The target is a DUF2489 domain-containing protein from Pseudomonadota.

Target sequence: MTEPHWTTYLAALLTPTIAVFGASIAYHQWRTAQNKLKLDLFERRLSIYEAARDYLASVLTSGKTSQEAELKFLSGTRGAKWLFDDAIVQYLDNVLWHKICELGCIQSELEGLPAGEERSRNVHASADIRKWMVEQTSVLDKKFSPYLSLRH

Starting minibinder: GVREIIREVVTTTIIATETAIIIIQYADPEDEEVIEAARTLSTITTIISIIIIKGAIEEEVEEAQ

Folding the sequences together gives this model.
Amino acid sequence: MTEPHWTTYLAALLTPTIAVFGASIAYHQWRTAQNKLKLDLFERRLSIYEAARDYLASVLTSGKTSQEAELKFLSGTRGAKWLFDDAIVQYLDNVLWHKICELGCIQSELEGLPAGEERSRNVHASADIRKWMVEQTSVLDKKFSPYLSLRH
Amino acid sequence: GVREIIREVVTTTIIATETAIIIIQYADPEDEEVIEAARTLSTITTIISIIIIKGAIEEEVEEAQ
């Protein structure tokens, strides 16, 4: 921790850069006037997306999964089958949920393991799942894009 | 630390994506340049964030070994 890593420098630059670009875009849009058509369907779809995104964020920021996060994910995505096609529902209920459960199992095993080979395997397995979950932030955006107008 | 870097990058990515969603939802449909700029910002932020977070996780694993 005594030596800055390249990730520290990139993270320090990312936040102000995004803030400037985001503010510029928001100001430009405010100036051009907006046509606002609010649909209850969009808000329900957005809440499903946010539930999945928030779960991924909680794991990445804390480095671990919890029963609270898992339950929020389940309750928050419960209605997806009424709002999206089968591909999104299968992704949430099977692909992502399976990885959530797998991470939980690895995490539970780590609590009881002393330093050694088996602990090292579980640390690496946990890291692999968390790296997979990082990639899922992009996958989530792509899959939900048609329903959230992220593609126009 | 590593945990702080990840937290900051995840927060930034969430903000960028939510900003893009809001811009696209309320933009004039004919203003394609604003909409495309919002999508590009969200995409670039996500890609950069994935790279940074993966690097941070690898650093975390090295320290845990």
């Amino acid at each position: 921790m005594t030596e800055p890593h390249w990730t520290t420098y990139l993270a320090a630059l990312l936040t102000p850069t995004i803030a400037v670009f985001g503010a510029s875009i928001a100001y430009h849009q405010w100036r051009t006037a907006q046509n606002k058509l609010k649909l209850d369907l969009f808000e329900r779809r957005l809440s499903i997306y946010e539930a999945a995104r928030d779960y991924l964020a909680s794991v990445l920021t804390s480095g671990k999964t919890s029963q609270e996060a898992e339950l929020k994910f389940l309750s928050g995505t419960r209605g997806a089958k009424w709002l999206f096609d089968d591909a999104i529902v299968q992704y949430l209920d099977n692909v992502l949920w399976h990885k959530i459960c797998e991470l939980g199992c690895i995490q539970s095993e780590l609590e009881g393991l002393p330093a050694g080979e088996e602990r090292s395997r579980n640390v690496h397995a946990s890291a692999d799942i968390r790296k997979w979950m990082v990639e899922q932030t992009s996958v989530l955006d792509k899959k939900f894009s048609p329903y959230l107008s992220l593609r126009h | 630390g590593v945990r702080e870097i990840i937290r900051e990058v995840v927060t930034t990515t969430i903000i960028a994506t939510e900003t893009a969603i809001i811009i696209i939802q309320y933009a004039d449909p004919e203003d394609e340049e604003v909409i495309e700029a919002a999508r590009t910002l969200s995409t670039i932020t996500t890609i950069i964030s994935i790279i940074i977070i993966k690097g941070a996780i690898e650093e975390e694993v090295e320290e845990a070994q």

All structures and binding outcomes here are predictions, with no experimental measurements behind them.

## Round 1: position 18

Swapping E to Y at position 18 ranks lower than the starting design, which remains the template. Binder E18, in the first helix, forms a salt bridge with target R53 while lying near the like charge of target E50. Tyrosine removes both charge interactions, but the variant has no reliable pose to show where the ring goes.

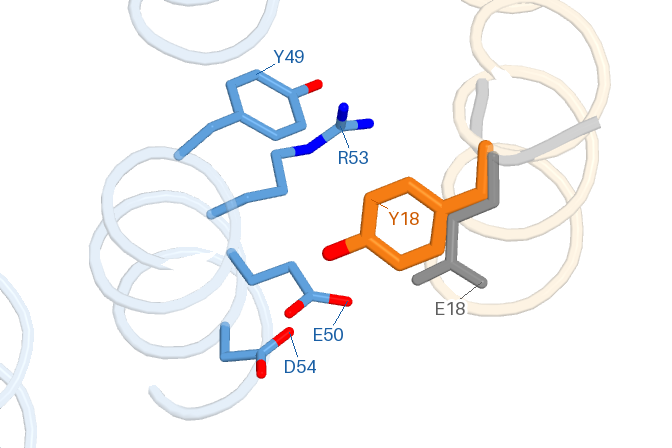
E to Y at position 18, with the old side chain gray, the new one orange and target Y49, E50, R53 and D54 blue. Only one of the repeated predictions is pictured each time, with dashes for its possible hydrogen bonds; the discussion ignores those that don't recur across predictions.

## Round 2: position 25

With Q to R at position 25, the design ranks about the same, and the template stands. Both side chains rest against target F42, suggesting that the added charge contributes little.

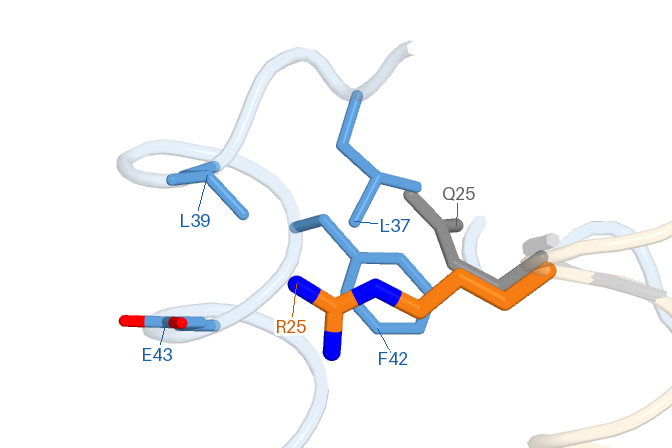
Q to R at position 25, with target L37, L39, F42 and E43.

## Round 3: positions 3 and 27

R to F at position 3, paired with A to E at position 27, ranks lower. In the template, binder R3 meets target S62 near the like-charged R130, and binder A27, in a loop, grazes target Q29. The variant cannot be placed with confidence, and neither swap can be singled out.

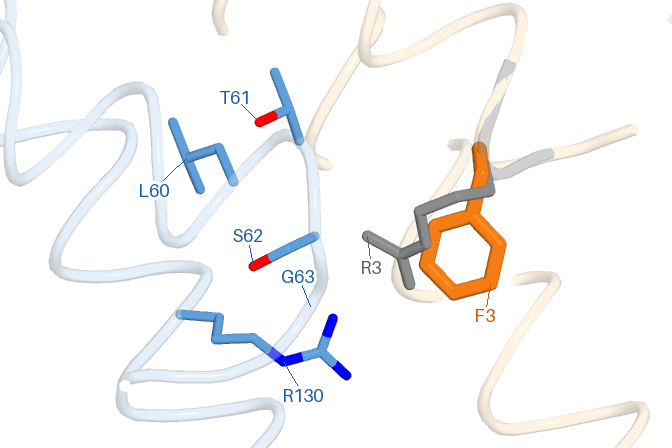
R to F at position 3, with target L60, T61, S62, G63 and R130.

## Round 4: positions 3 and 56

Combining R to H at position 3 with A to I at position 56 also ranks lower. Binder A56 only brushes target T7, and the new pose is uncertain. Both pairs that remove binder R3 lose ground, so arginine may be useful despite the nearby positive charge, though the partner swaps could be responsible.

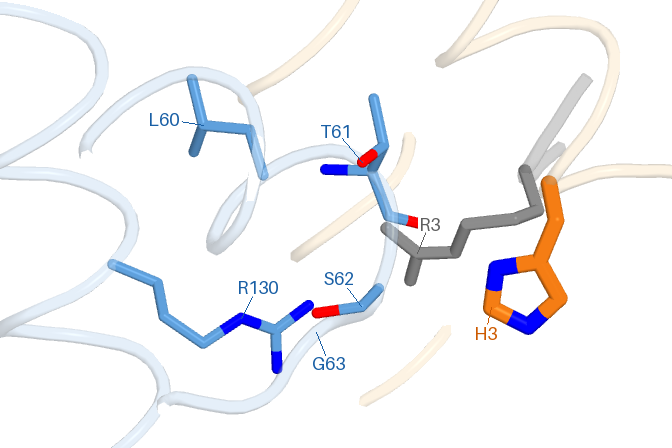
R to H at position 3, with target L60, T61, S62, G63 and R130.

## Round 5: position 37

The swap A to K at position 37 leaves the ranking essentially unchanged and is not kept. Either residue, on the binder's second helix, makes only marginal contact with target I25, consistent with a peripheral site.

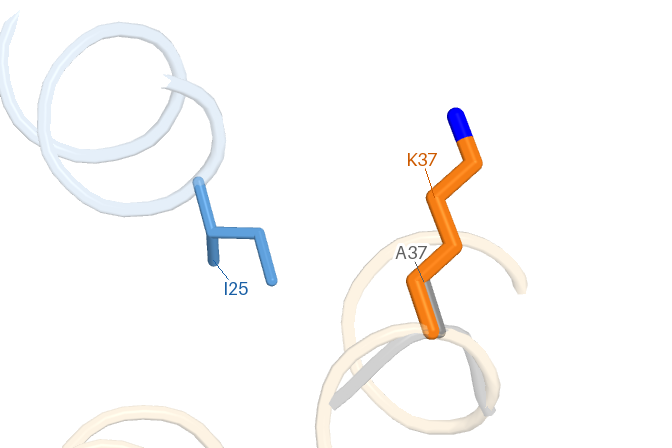
A to K at position 37, with target I25.

## Round 6: positions 18 and 39

A design carrying E to K at position 18 and R to N at position 39 ranks lower. In the template, binder R39 hydrogen-bonds to the backbone of target L150 and R151. Asparagine may not reach as far, and lysine may be repelled by target R53, but no dependable pose supports either inference.

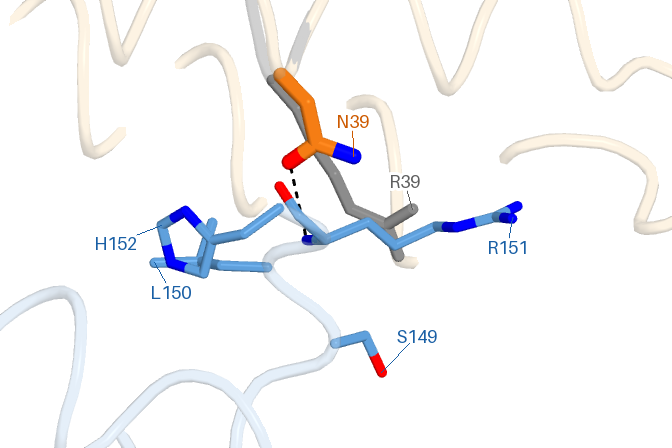
R to N at position 39, with target S149, L150, R151 and H152.

## Round 7: position 25

Changing Q to I at position 25 ranks lower. Glutamine and arginine both reach target F42, whereas isoleucine yields no trustworthy pose. A long, flexible side chain with a polar tip may suit this site better than a branched hydrophobic one.

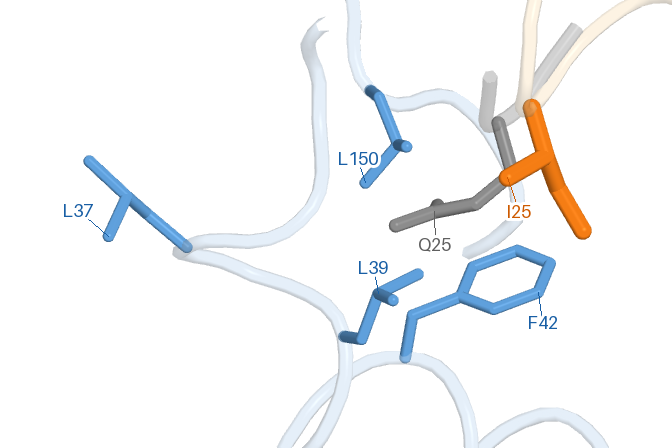
Q to I at position 25, with target L37, L39, F42 and L150.

## Round 8: positions 39 and 43

Together, R to D at position 39 and T to E at position 43 rank higher, and both enter the template. Where binder R39 bonded to the backbone of target L150 and R151, D39 bonds to that of R151 and H152, with a further hydrogen bond to H152. Binder E43 lies against target H152, whereas T43 had no steady partner, and binder E32 gains a salt bridge with target R151.

Acidic side chains plausibly complement this basic tail of the target, although the round does not separate the two swaps.

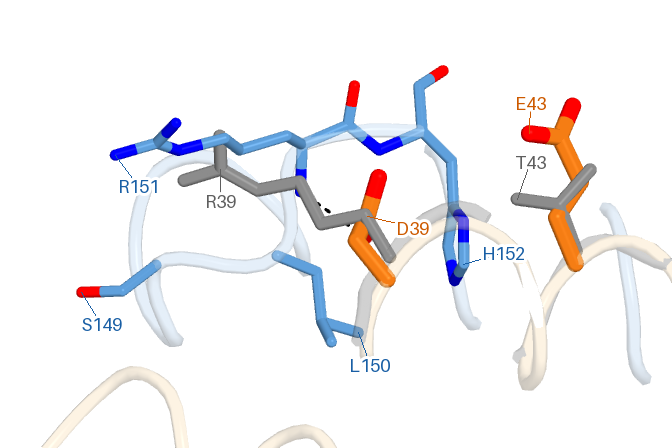
R to D at position 39 and T to E at position 43, with target S149, L150, R151 and H152.

## Round 9: position 58

Against the new template, E to S at position 58 ranks lower. A salt bridge to target K131 becomes a hydrogen bond, and binder I53 loses contact with target L60. A short, neutral hydroxyl is probably a poorer partner for lysine than a carboxylate.

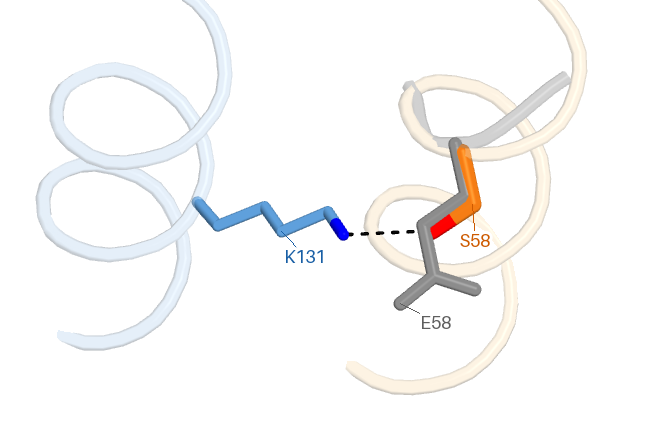
E to S at position 58 beside target K131, with the old binder laid onto the new pose.

## Round 10: positions 26 and 60

The pairing of Y to W at position 26 with E to K at position 60 ranks far lower. Binder Y26 has no persistent contact in the template, while binder E60 forms a salt bridge with target R130. Turning that attraction into repulsion is a plausible cause, but the variant's pose is unresolved and the bulkier tryptophan may contribute.

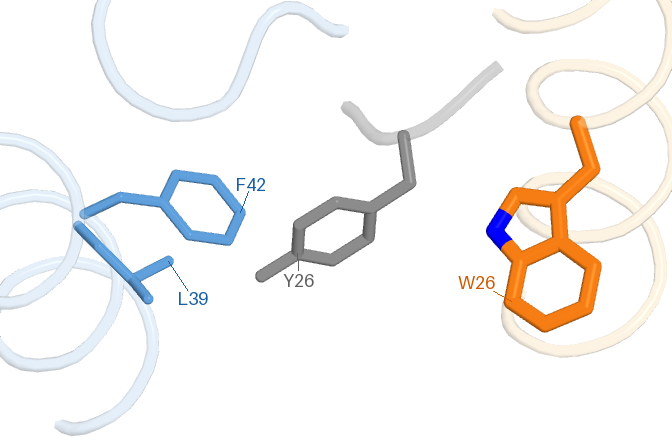
Y to W at position 26 near target L39 and F42, with the variant laid onto the earlier design's pose.

## Round 11: position 18

On this template, E to Y at position 18 ranks higher and is carried forward. Binder E18 by now lacks its salt bridge to target R53 and retains only its closeness to the like-charged target E50. Tyrosine removes that charge, settles against target Y49, E50 and R53, and hydrogen-bonds to target D54. Binder T17 also gains contact with target Y49.

The same swap ranks lower in round 1. The intervening changes at positions 39 and 43 may seat the binder so that glutamate has less to offer and the ring can fit.

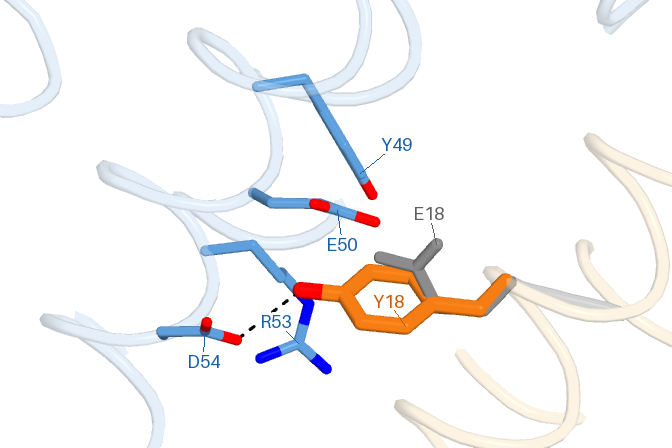
E to Y at position 18 among target Y49, E50, R53 and D54, with the old binder laid onto the new pose.

## Round 12: position 18

After Y to L at position 18, the design ranks far lower. Leucine only skims target Y49 and E50 and loses the bond to target D54. Binder I14 and T17 also part from target R53 and Y49, respectively, although binder A64 gains target V123. Hydrophobicity alone seems insufficient without tyrosine's reach and hydroxyl.

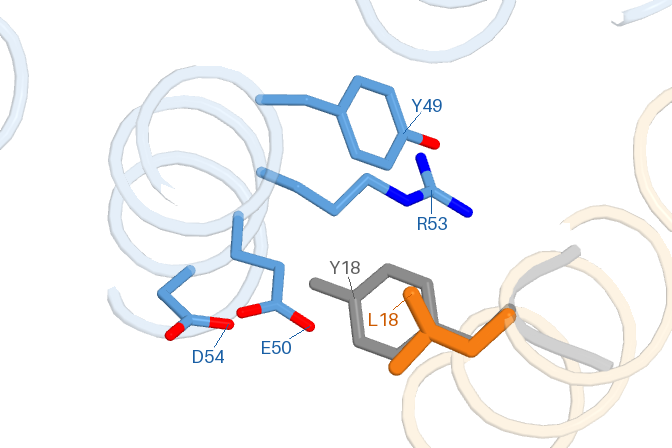
Y to L at position 18, with target Y49, E50, R53 and D54.

## Round 13: positions 21 and 25

I to L at position 21 with Q to L at position 25 ranks far lower. Binder I21 nestles among target F42, L46, Y49 and L150, but leucine reaches only target L148 and L150. Binder L25 still meets target F42, yet cannot make the hydrogen bond that Q25 now forms with target S149. Poorer shape fit, the missing bond or both could explain the drop.

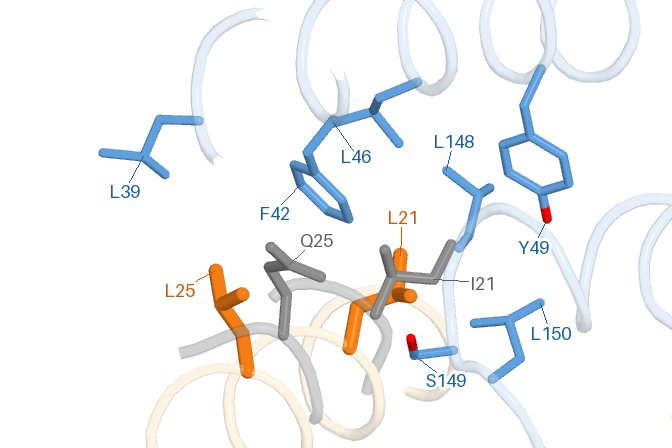
I to L at position 21 and Q to L at position 25, with target L39, F42, L46, Y49, L148, S149 and L150.

## Round 14: position 39

Reverting D to R at position 39 ranks far lower. Arginine bonds to the backbone of target S149, giving up aspartate's hydrogen bonds to target R151 and H152. Binder E32 and I35 lose their hold on target R151, and binder Q25 loses its bond to target S149. Because binder E43 stays in place, this swap shows that D39 itself matters to the prediction.

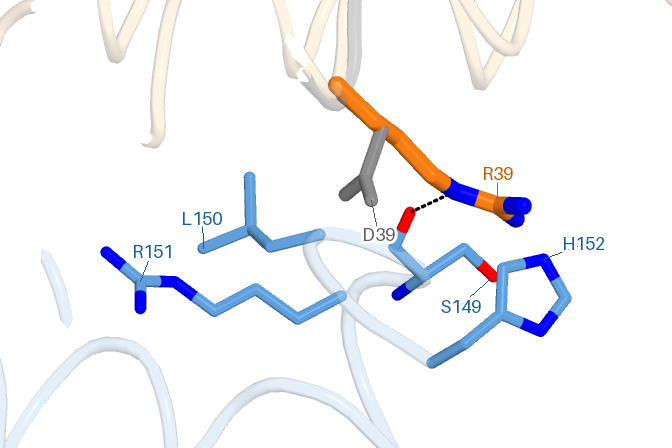
D to R at position 39, with target S149, L150, R151 and H152.

## Round 15: positions 24 and 36

With I to Y at position 24 and E to S at position 36, the variant ranks far lower. Binder I24 sits against target S149 and L150, which tyrosine scarcely contacts, and serine loses the faint contact of binder E36 with target R151. Binder Y18 also leaves target Y49 and switches its hydrogen bond from target D54 to E50. The larger ring may fit the tail poorly, but neither swap is tested alone.

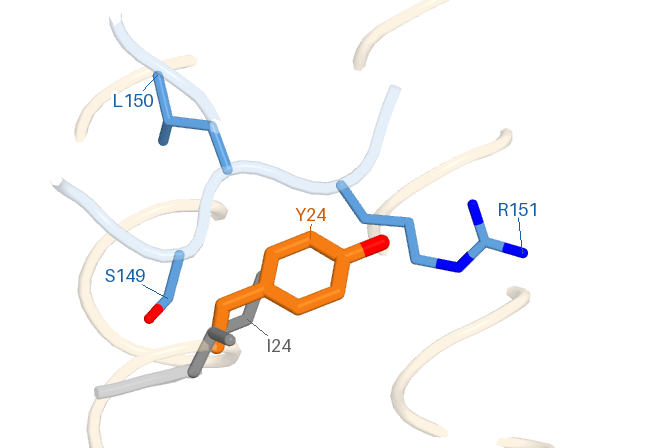
I to Y at position 24, with target S149, L150 and R151.

## Round 16: positions 16 and 19

The combination of A to V at position 16 and T to G at position 19 ranks higher and becomes the template. Binder A16 lightly touches target I18, while V16, T19 and G19 have no stable target contacts. Binder I5, I14 and T17 lose contact with target T8, R53 and Y49, respectively. These changes do not explain the gain.

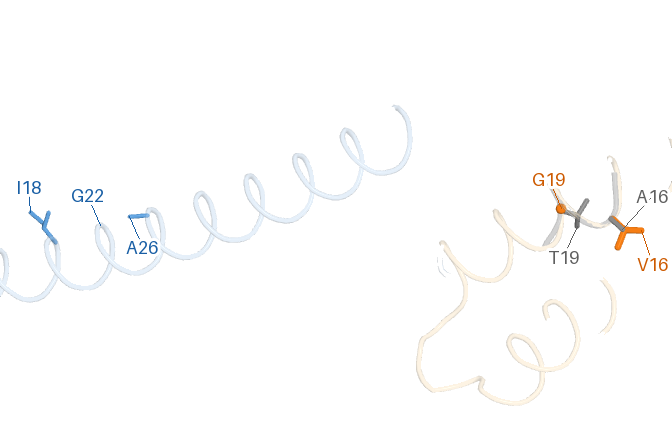
A to V at position 16 and T to G at position 19, with target I18, G22 and A26.

## Final design

The best design carries V16, Y18, G19, D39 and E43. It ranks far higher than the start, and its interface is predicted with confidence.

Final sequence: GVREIIREVVTTTIIVTYGAIIIIQYADPEDEEVIEAADTLSEITTIISIIIIKGAIEEEVEEAQ

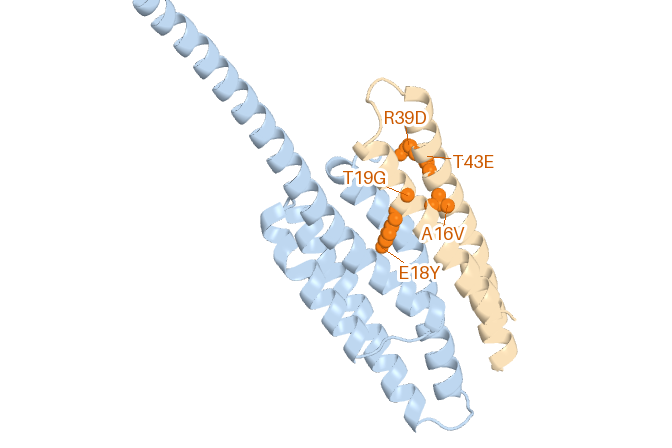
The final complex, with the target pale blue, the binder pale orange and side chains that differ from the start as orange spheres.

## What the target favors

The predictions favor aspartate at binder position 39, hydrogen-bonded to the target's terminal R151 and H152, with binder E32 and E43 alongside. With that arrangement in place, they favor tyrosine at position 18, whose ring covers target Y49, E50 and R53 while its hydroxyl reaches D54.

Near target F42, S149 and L150, the preferred binder keeps isoleucines at positions 21 and 24, on the evidence of paired swaps, and a long polar side chain, glutamine or arginine, at 25. Binder V10, I50, I53 and I57 supply further hydrophobic contact but are untested. Glutamates at 58 and 60 pair with target K131 and R130.

The predictions argue against arginine at binder position 39, leucine at 18, isoleucine at 25 and serine at 58. Less directly, they caution against lysine at 60, a bulky ring at 24 and removal of binder R3. These preferences can depend on the rest of the binder, so a rejected swap may merit another test once the template changes.